# Minibinder swaps against a Eubacteriales helix-turn-helix protein

The target is a DNA-binding helix-turn-helix protein from Eubacteriales.

Target sequence: MMIIHFDPVLNGCVNMDVASRYSNDEARFLKNIGFRIQFFRKKCGMSQEELAEKSNLSYSTISHIESTSTYPMSIIALYRIAAALNIAPYQLLMFD

Starting binder sequence: NPTADLIFRLVASTRVELPDMRRDARENITSEGLRAERLQLADSIETATIEIEAYAEELAAQS

Co-folded model of the target and the binder:
């Protein structure tokens, strides 16, 4: 299963990952993805449950992605969510 | 640009895993239909990865 790898062991010898699971930049990145998903979902008039069904992800997965900065993100999840929202996956990474 | 750097990390990890995903589908999925669907998913993810990388390159160029 493909997931976002922010672990410094997986990303080489990055000495910035302290005792926390995610750096401030990583947590902000994941939180911003959640905000983008929520924005497009609400624009389409979908509930979290409807998005989960259409993306073939669990309701719990959608809820955690939108509400936490610690949910590990994968391109598979991004692709499925973007397809359900009828947008390109990179649009979920266009933070503003 | 920290956002672009994080996107590049996501792209790199995905590209490492795609050959494993394809190999698993070819070796371990016995249904022709399910195997074809899984391989098509891998192709779709590769296409998405290319587009995501292009966006990250655009971000990096703006810094």

Every structure and binding outcome here was computed, not measured.

## Design 1: A48W

A48W ranked worse than the starting design. In the binder's second helix, alanine had rested against target P89. Tryptophan also reached target I75 and L78, but contacts shifted along the first helix, where binder T14 lost I75. The large ring may have disturbed how the binder sat.

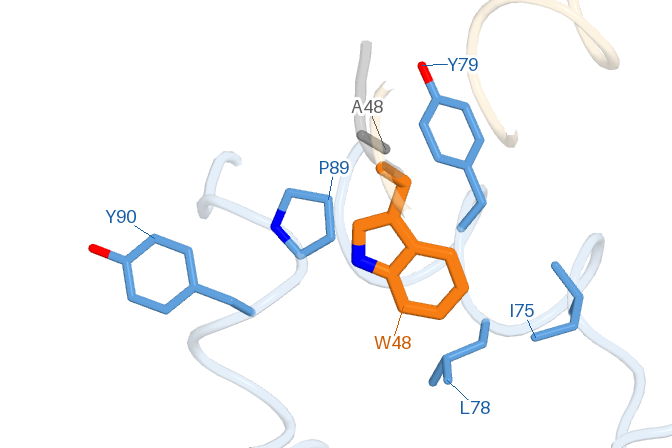
A48W near target I75, L78 and P89, with the old side chain in gray, the new one in orange and target residues in blue. Dashes in these pictures mark polar contacts in a single prediction; a bond that most other predictions lack is treated as absent in the text.

## Design 2: L6I, R9L, E51K

Together, L6I, R9L and E51K ranked far worse. In the first helix, binder L6 had lain against target D25, E26 and F29, and binder R9 had formed a salt bridge with E26. Binder E51, in the second helix, had only grazed the target. The variant could not be placed reliably, leaving the cause unresolved.

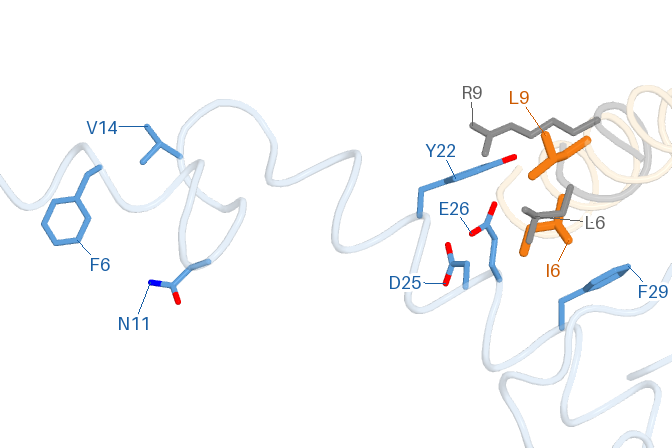
L6I and R9L near target D25, E26 and F29.

## Design 3: R9I

With R9I alone, the ranking stayed about the same. Isoleucine gave up the salt bridge to target E26 and found no lasting contact in its place. The charge pair apparently contributed little, as is common where water competes for the charges.

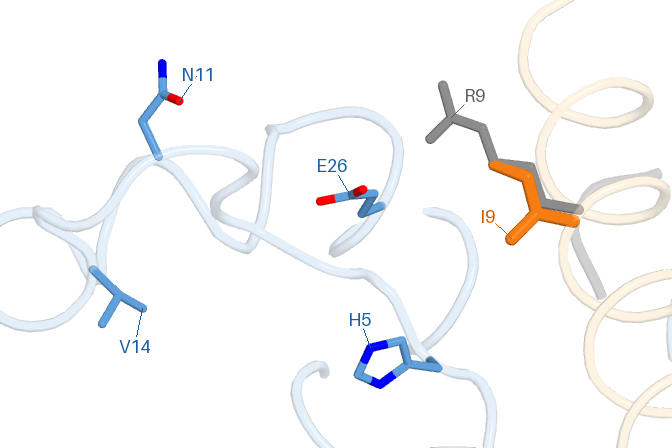
R9I near target H5 and E26.

## Design 4: E17F, L18I, I52Y

The combination of E17F, L18I and I52Y ranked far worse. Binder positions 17 and 18 had made little or no target contact, whereas binder I52 had nestled among target I75, P89, Y90 and L93. Tyrosine could have crowded that hydrophobic patch, but with several swaps and no dependable model of the complex, that remained a guess.

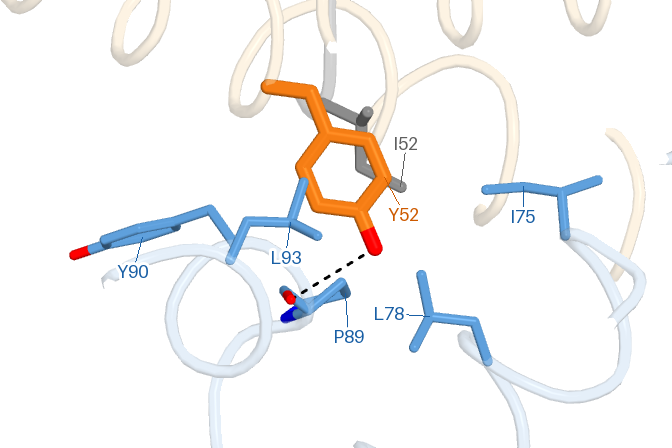
I52Y near target I75, P89, Y90 and L93.

## Design 5: R9N, T14Y, E17V

R9N, T14Y and E17V, all in the first helix, produced a far worse ranking. Binder N9 touched target M1 instead of pairing with E26, and binder V17 met target F6. Binder T14 had contacted target I75, and its replacement spread across target F6, S74, I75 and L78.

The binder shifted, with its L10 moving from target I75 to F29 and its Y55 losing target L93. The bulky tyrosine was a plausible cause, though it was not tested alone.

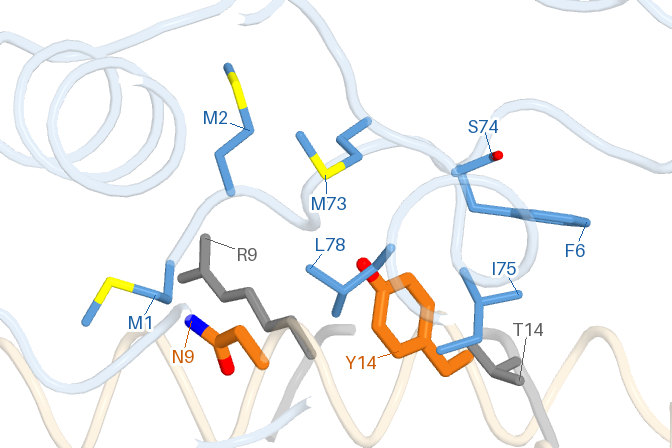
T14Y and R9N with target M1, F6, S74, I75 and L78.

## Design 6: P2R, I7M, P19A

The design carrying P2R, I7M and P19A ranked about level with the current lead, still the starting sequence. Binder R2 formed a salt bridge with target D25, which proline had only brushed. Binder M7 kept isoleucine's contacts with target F29 and L93, and position 19 stayed off the interface. Elsewhere, binder L10 gained target F6 but lost I75, so gains and losses may have cancelled.

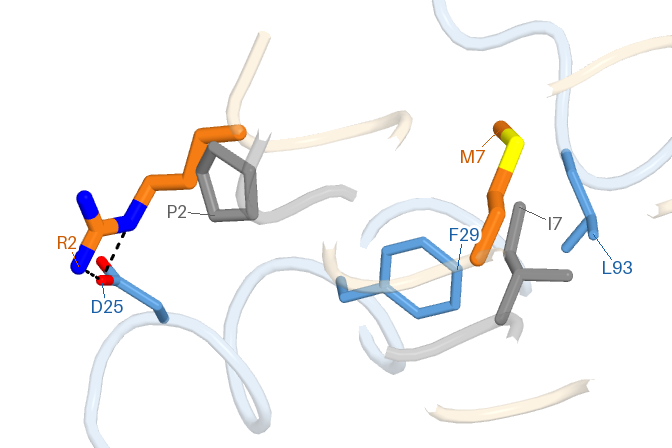
I7M and P2R with target D25, F29 and L93.

## Design 7: L6F, E17D, Y55V

Swapping in L6F, E17D and Y55V made the design rank far worse. Phenylalanine at binder position 6 kept target E26 and F29, trading D25 for Y22 and L30. Binder D17 made no stable contact. In the second helix, binder Y55 had covered target Y90, L93 and M94, but valine reached only Y90.

Binder T3, I7 and I52 also lost target F95, L93 and Y90, respectively. This suggested loosened packing around the target's C-terminal end, without showing which swap was responsible.

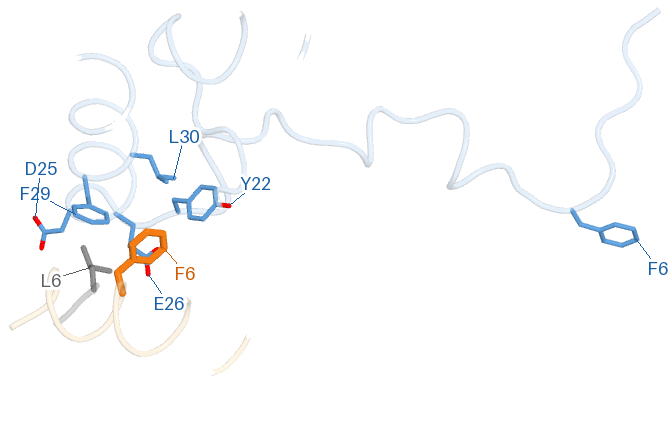
L6F among target Y22, D25, E26, F29 and L30.

## Design 8: L10T, L18Y, E51M

A far worse ranking followed L10T, L18Y and E51M. Binder L10, in the first helix, had leaned on target I75, while binder positions 18 and 51 had been peripheral at most. A smaller, more polar threonine could have weakened that hydrophobic contact, but the modelled complex was too uncertain to tell.

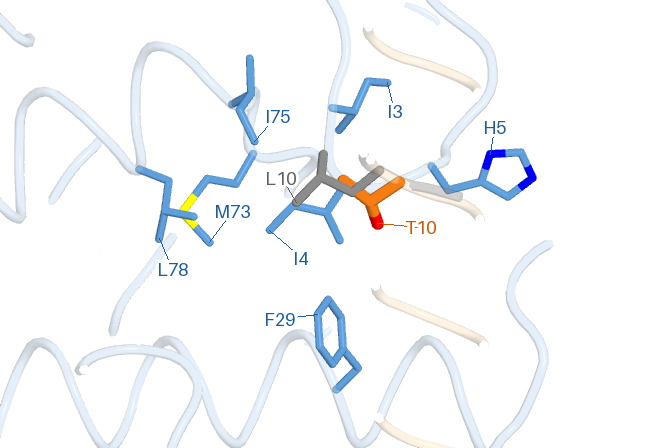
L10T near target F29, M73, I75 and L78.

## Design 9: I45F

I45F ranked worse. In the binder's second helix, isoleucine had sat against target I75 and I76. Phenylalanine kept I76 and reached Y79 but lost I75, and binder L41 came away from Y79. The ring was probably too bulky to share this surface with its neighbors.

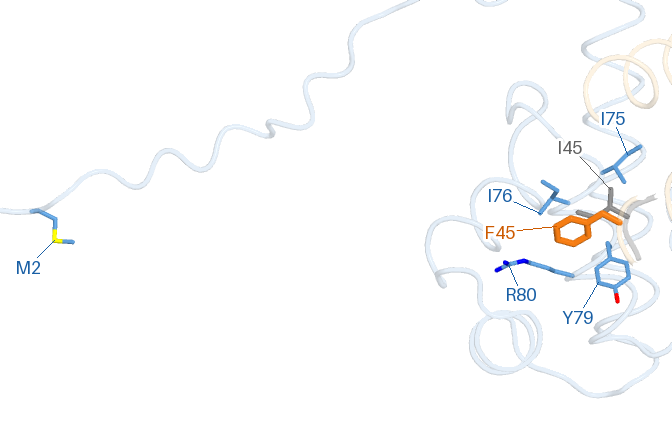
I45F beside target I75, I76 and Y79.

## Design 10: E17G

E17G left the ranking essentially unchanged. This first-helix glutamate had only skimmed target M1, and glycine made no persistent contact, so the side chain appeared dispensable.

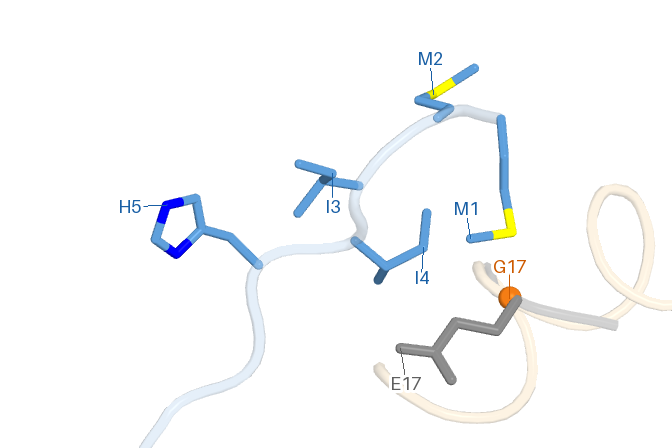
E17G near target M1, M2 and I3.

## Design 11: P2I

P2I ranked better and became the current lead. At the start of the binder's first helix, isoleucine settled against target D25, which proline had hardly reached, while binder L6 gave up its own D25 contact. The closer fit may have helped, although arginine had also reached D25 in design 6 without a net gain.

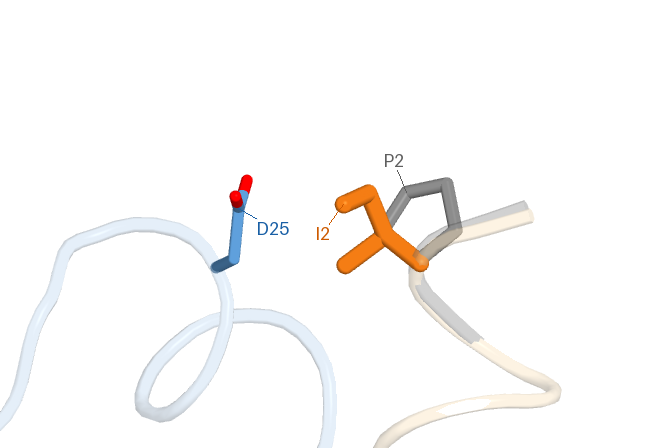
P2I beside target D25.

## Design 12: R9E

Added to the current lead, R9E ranked about the same. Binder R9 had touched target F6 and paired with E26, whereas glutamate put a negative charge near that acidic residue. Binder L10 also moved from target I4 to I3. Tolerance of a charge reversal reinforced the inference that the salt bridge mattered little.

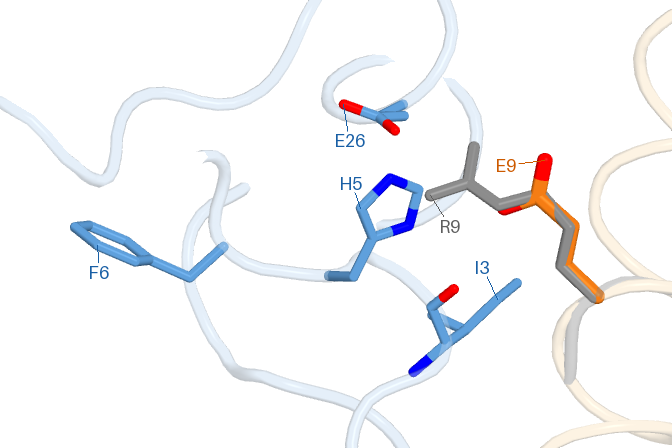
R9E near target F6 and E26.

## Design 13: I2A

The I2A design ranked worse. Alanine made only glancing contact with target D25, and although binder L6 regained D25, binder T3 lost target F29. Alanine also replaced the original proline, so isoleucine's advantage probably came from its own side chain and not just from proline's removal.

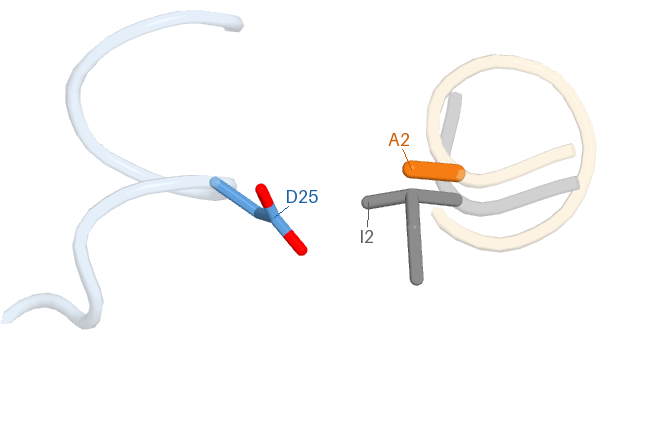
I2A beside target D25.

## Design 14: R9E, A48K, Y55H

Combining R9E, A48K and Y55H ranked far worse, and no trustworthy binding arrangement emerged. R9E had been tolerated alone, which cast suspicion on the second-helix swaps. Lysine introduced length and charge where binder A48 had met target P89. Histidine offered a smaller, more polar ring where binder Y55 had covered target Y90, L93 and M94. Their effects could not be separated.

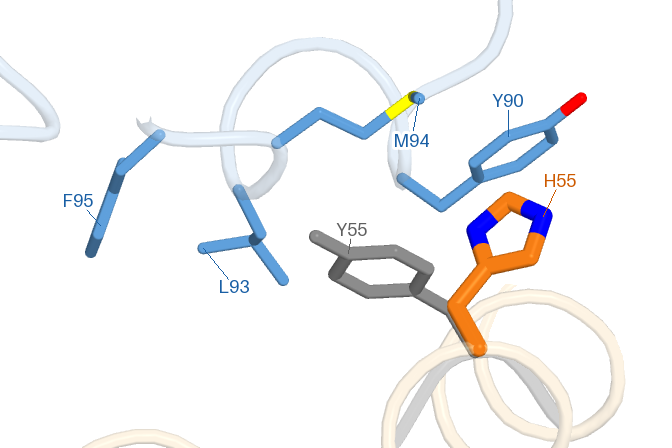
Y55H, with the variant laid onto the earlier design's pose, near target Y90, L93, M94 and F95.

## Design 15: I52S

On its own, I52S ranked worse. Binder I52 had filled the patch formed by target I75, P89, Y90 and L93, but serine only grazed Y90 and L93. First-helix contacts also rearranged, with binder T3 losing target F29. The small, polar side chain likely left this hydrophobic surface underfilled.

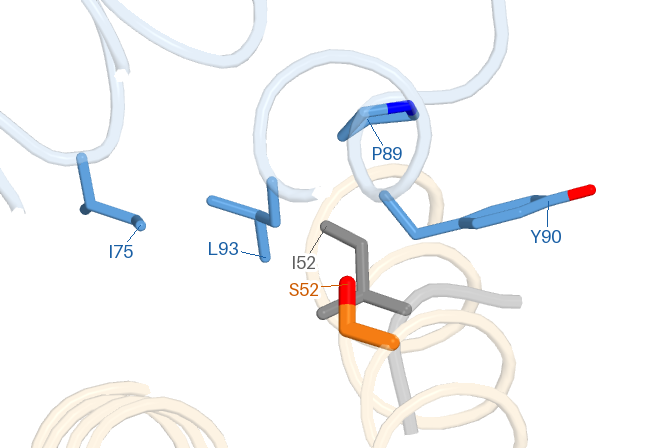
I52S among target I75, P89, Y90 and L93.

## Design 16: I45V

I45V ranked better and took over as the current lead, with P2I retained. In the previous lead, binder I45 had contacted target I76, and valine touched both I76 and Y79. Phenylalanine had reached the same pair and ranked worse, so the partners alone did not explain the gain. A compact side chain may simply have let the helix sit more comfortably.

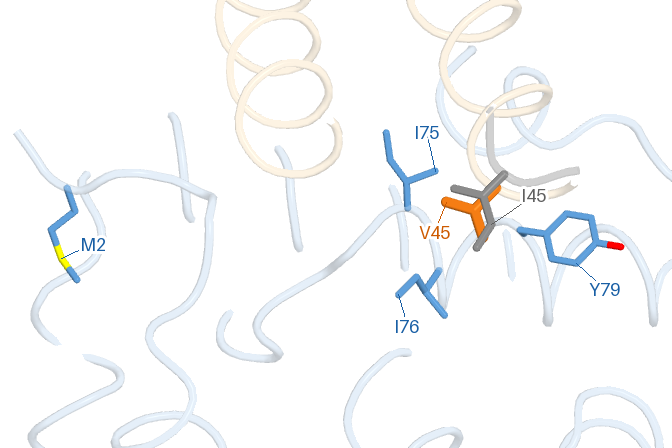
I45V beside target I76 and Y79.

## Design 17: S13T, L41F, S44G

With S13T, L41F and S44G added, the design ranked better and became the current lead. Binder T13 lost serine's contact with target H5. In the second helix, binder L41 had touched target Y79, and phenylalanine extended across I76, Y79 and R80. Binder G44 only brushed Y79, where serine had sat snugly, and binder M21 gained target I76.

An aromatic ring suits such a surface of aliphatic, aromatic and arginine side chains, and glycine may have made room for it. None of these swaps was tested alone, so the credit belonged to the set.

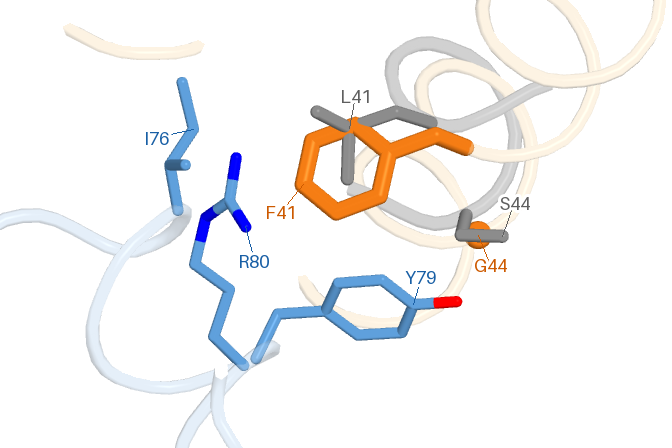
L41F and S44G with target I76, Y79 and R80.

## What this target wants from a binder

The best design overall carried P2I, S13T, L41F, S44G and I45V. It ranked far better than the start and had a confidently predicted interface.

Final binder sequence: NITADLIFRLVATTRVELPDMRRDARENITSEGLRAERLQFADGVETATIEIEAYAEELAAQS

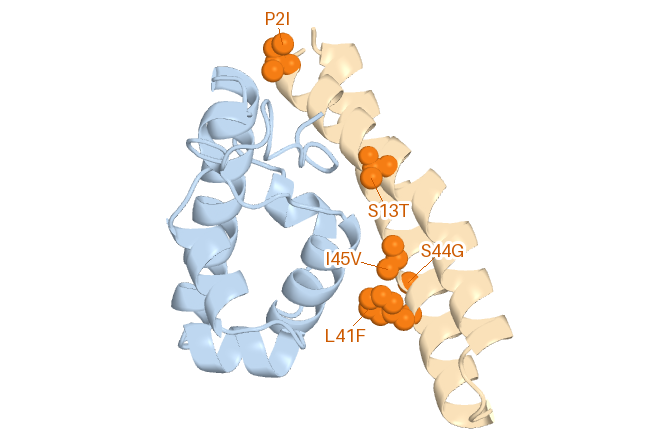
The final complex, with the target in pale blue, the binder in pale orange and side chains that differ from the start as orange spheres.

The predictions favored closely fitted, mostly hydrophobic side chains. On the first helix, binder T3, L6, I7 and L10 gathered around target F29, with L10 and T14 meeting target I75. At binder position 2, facing target D25, isoleucine was preferred to proline or alanine.

On the second helix, the predictions favored compact valine at position 45 against target I76 and Y79, alanine over tryptophan at 48 beside target P89, and isoleucine over serine at 52 among target I75, P89, Y90 and L93. Binder Y55 covered target Y90, L93 and M94 and looked worth keeping, though it was only changed in combinations. Binder F41 with G44 was favored as part of a set that included T13.

The modelled results argued against large rings at binder positions 45 and 48, and against a small polar residue at 52. The salt bridge at position 9 and the side chain at 17 appeared optional. Extra contacts were not enough to improve predicted binding, particularly when the surrounding packing was disturbed.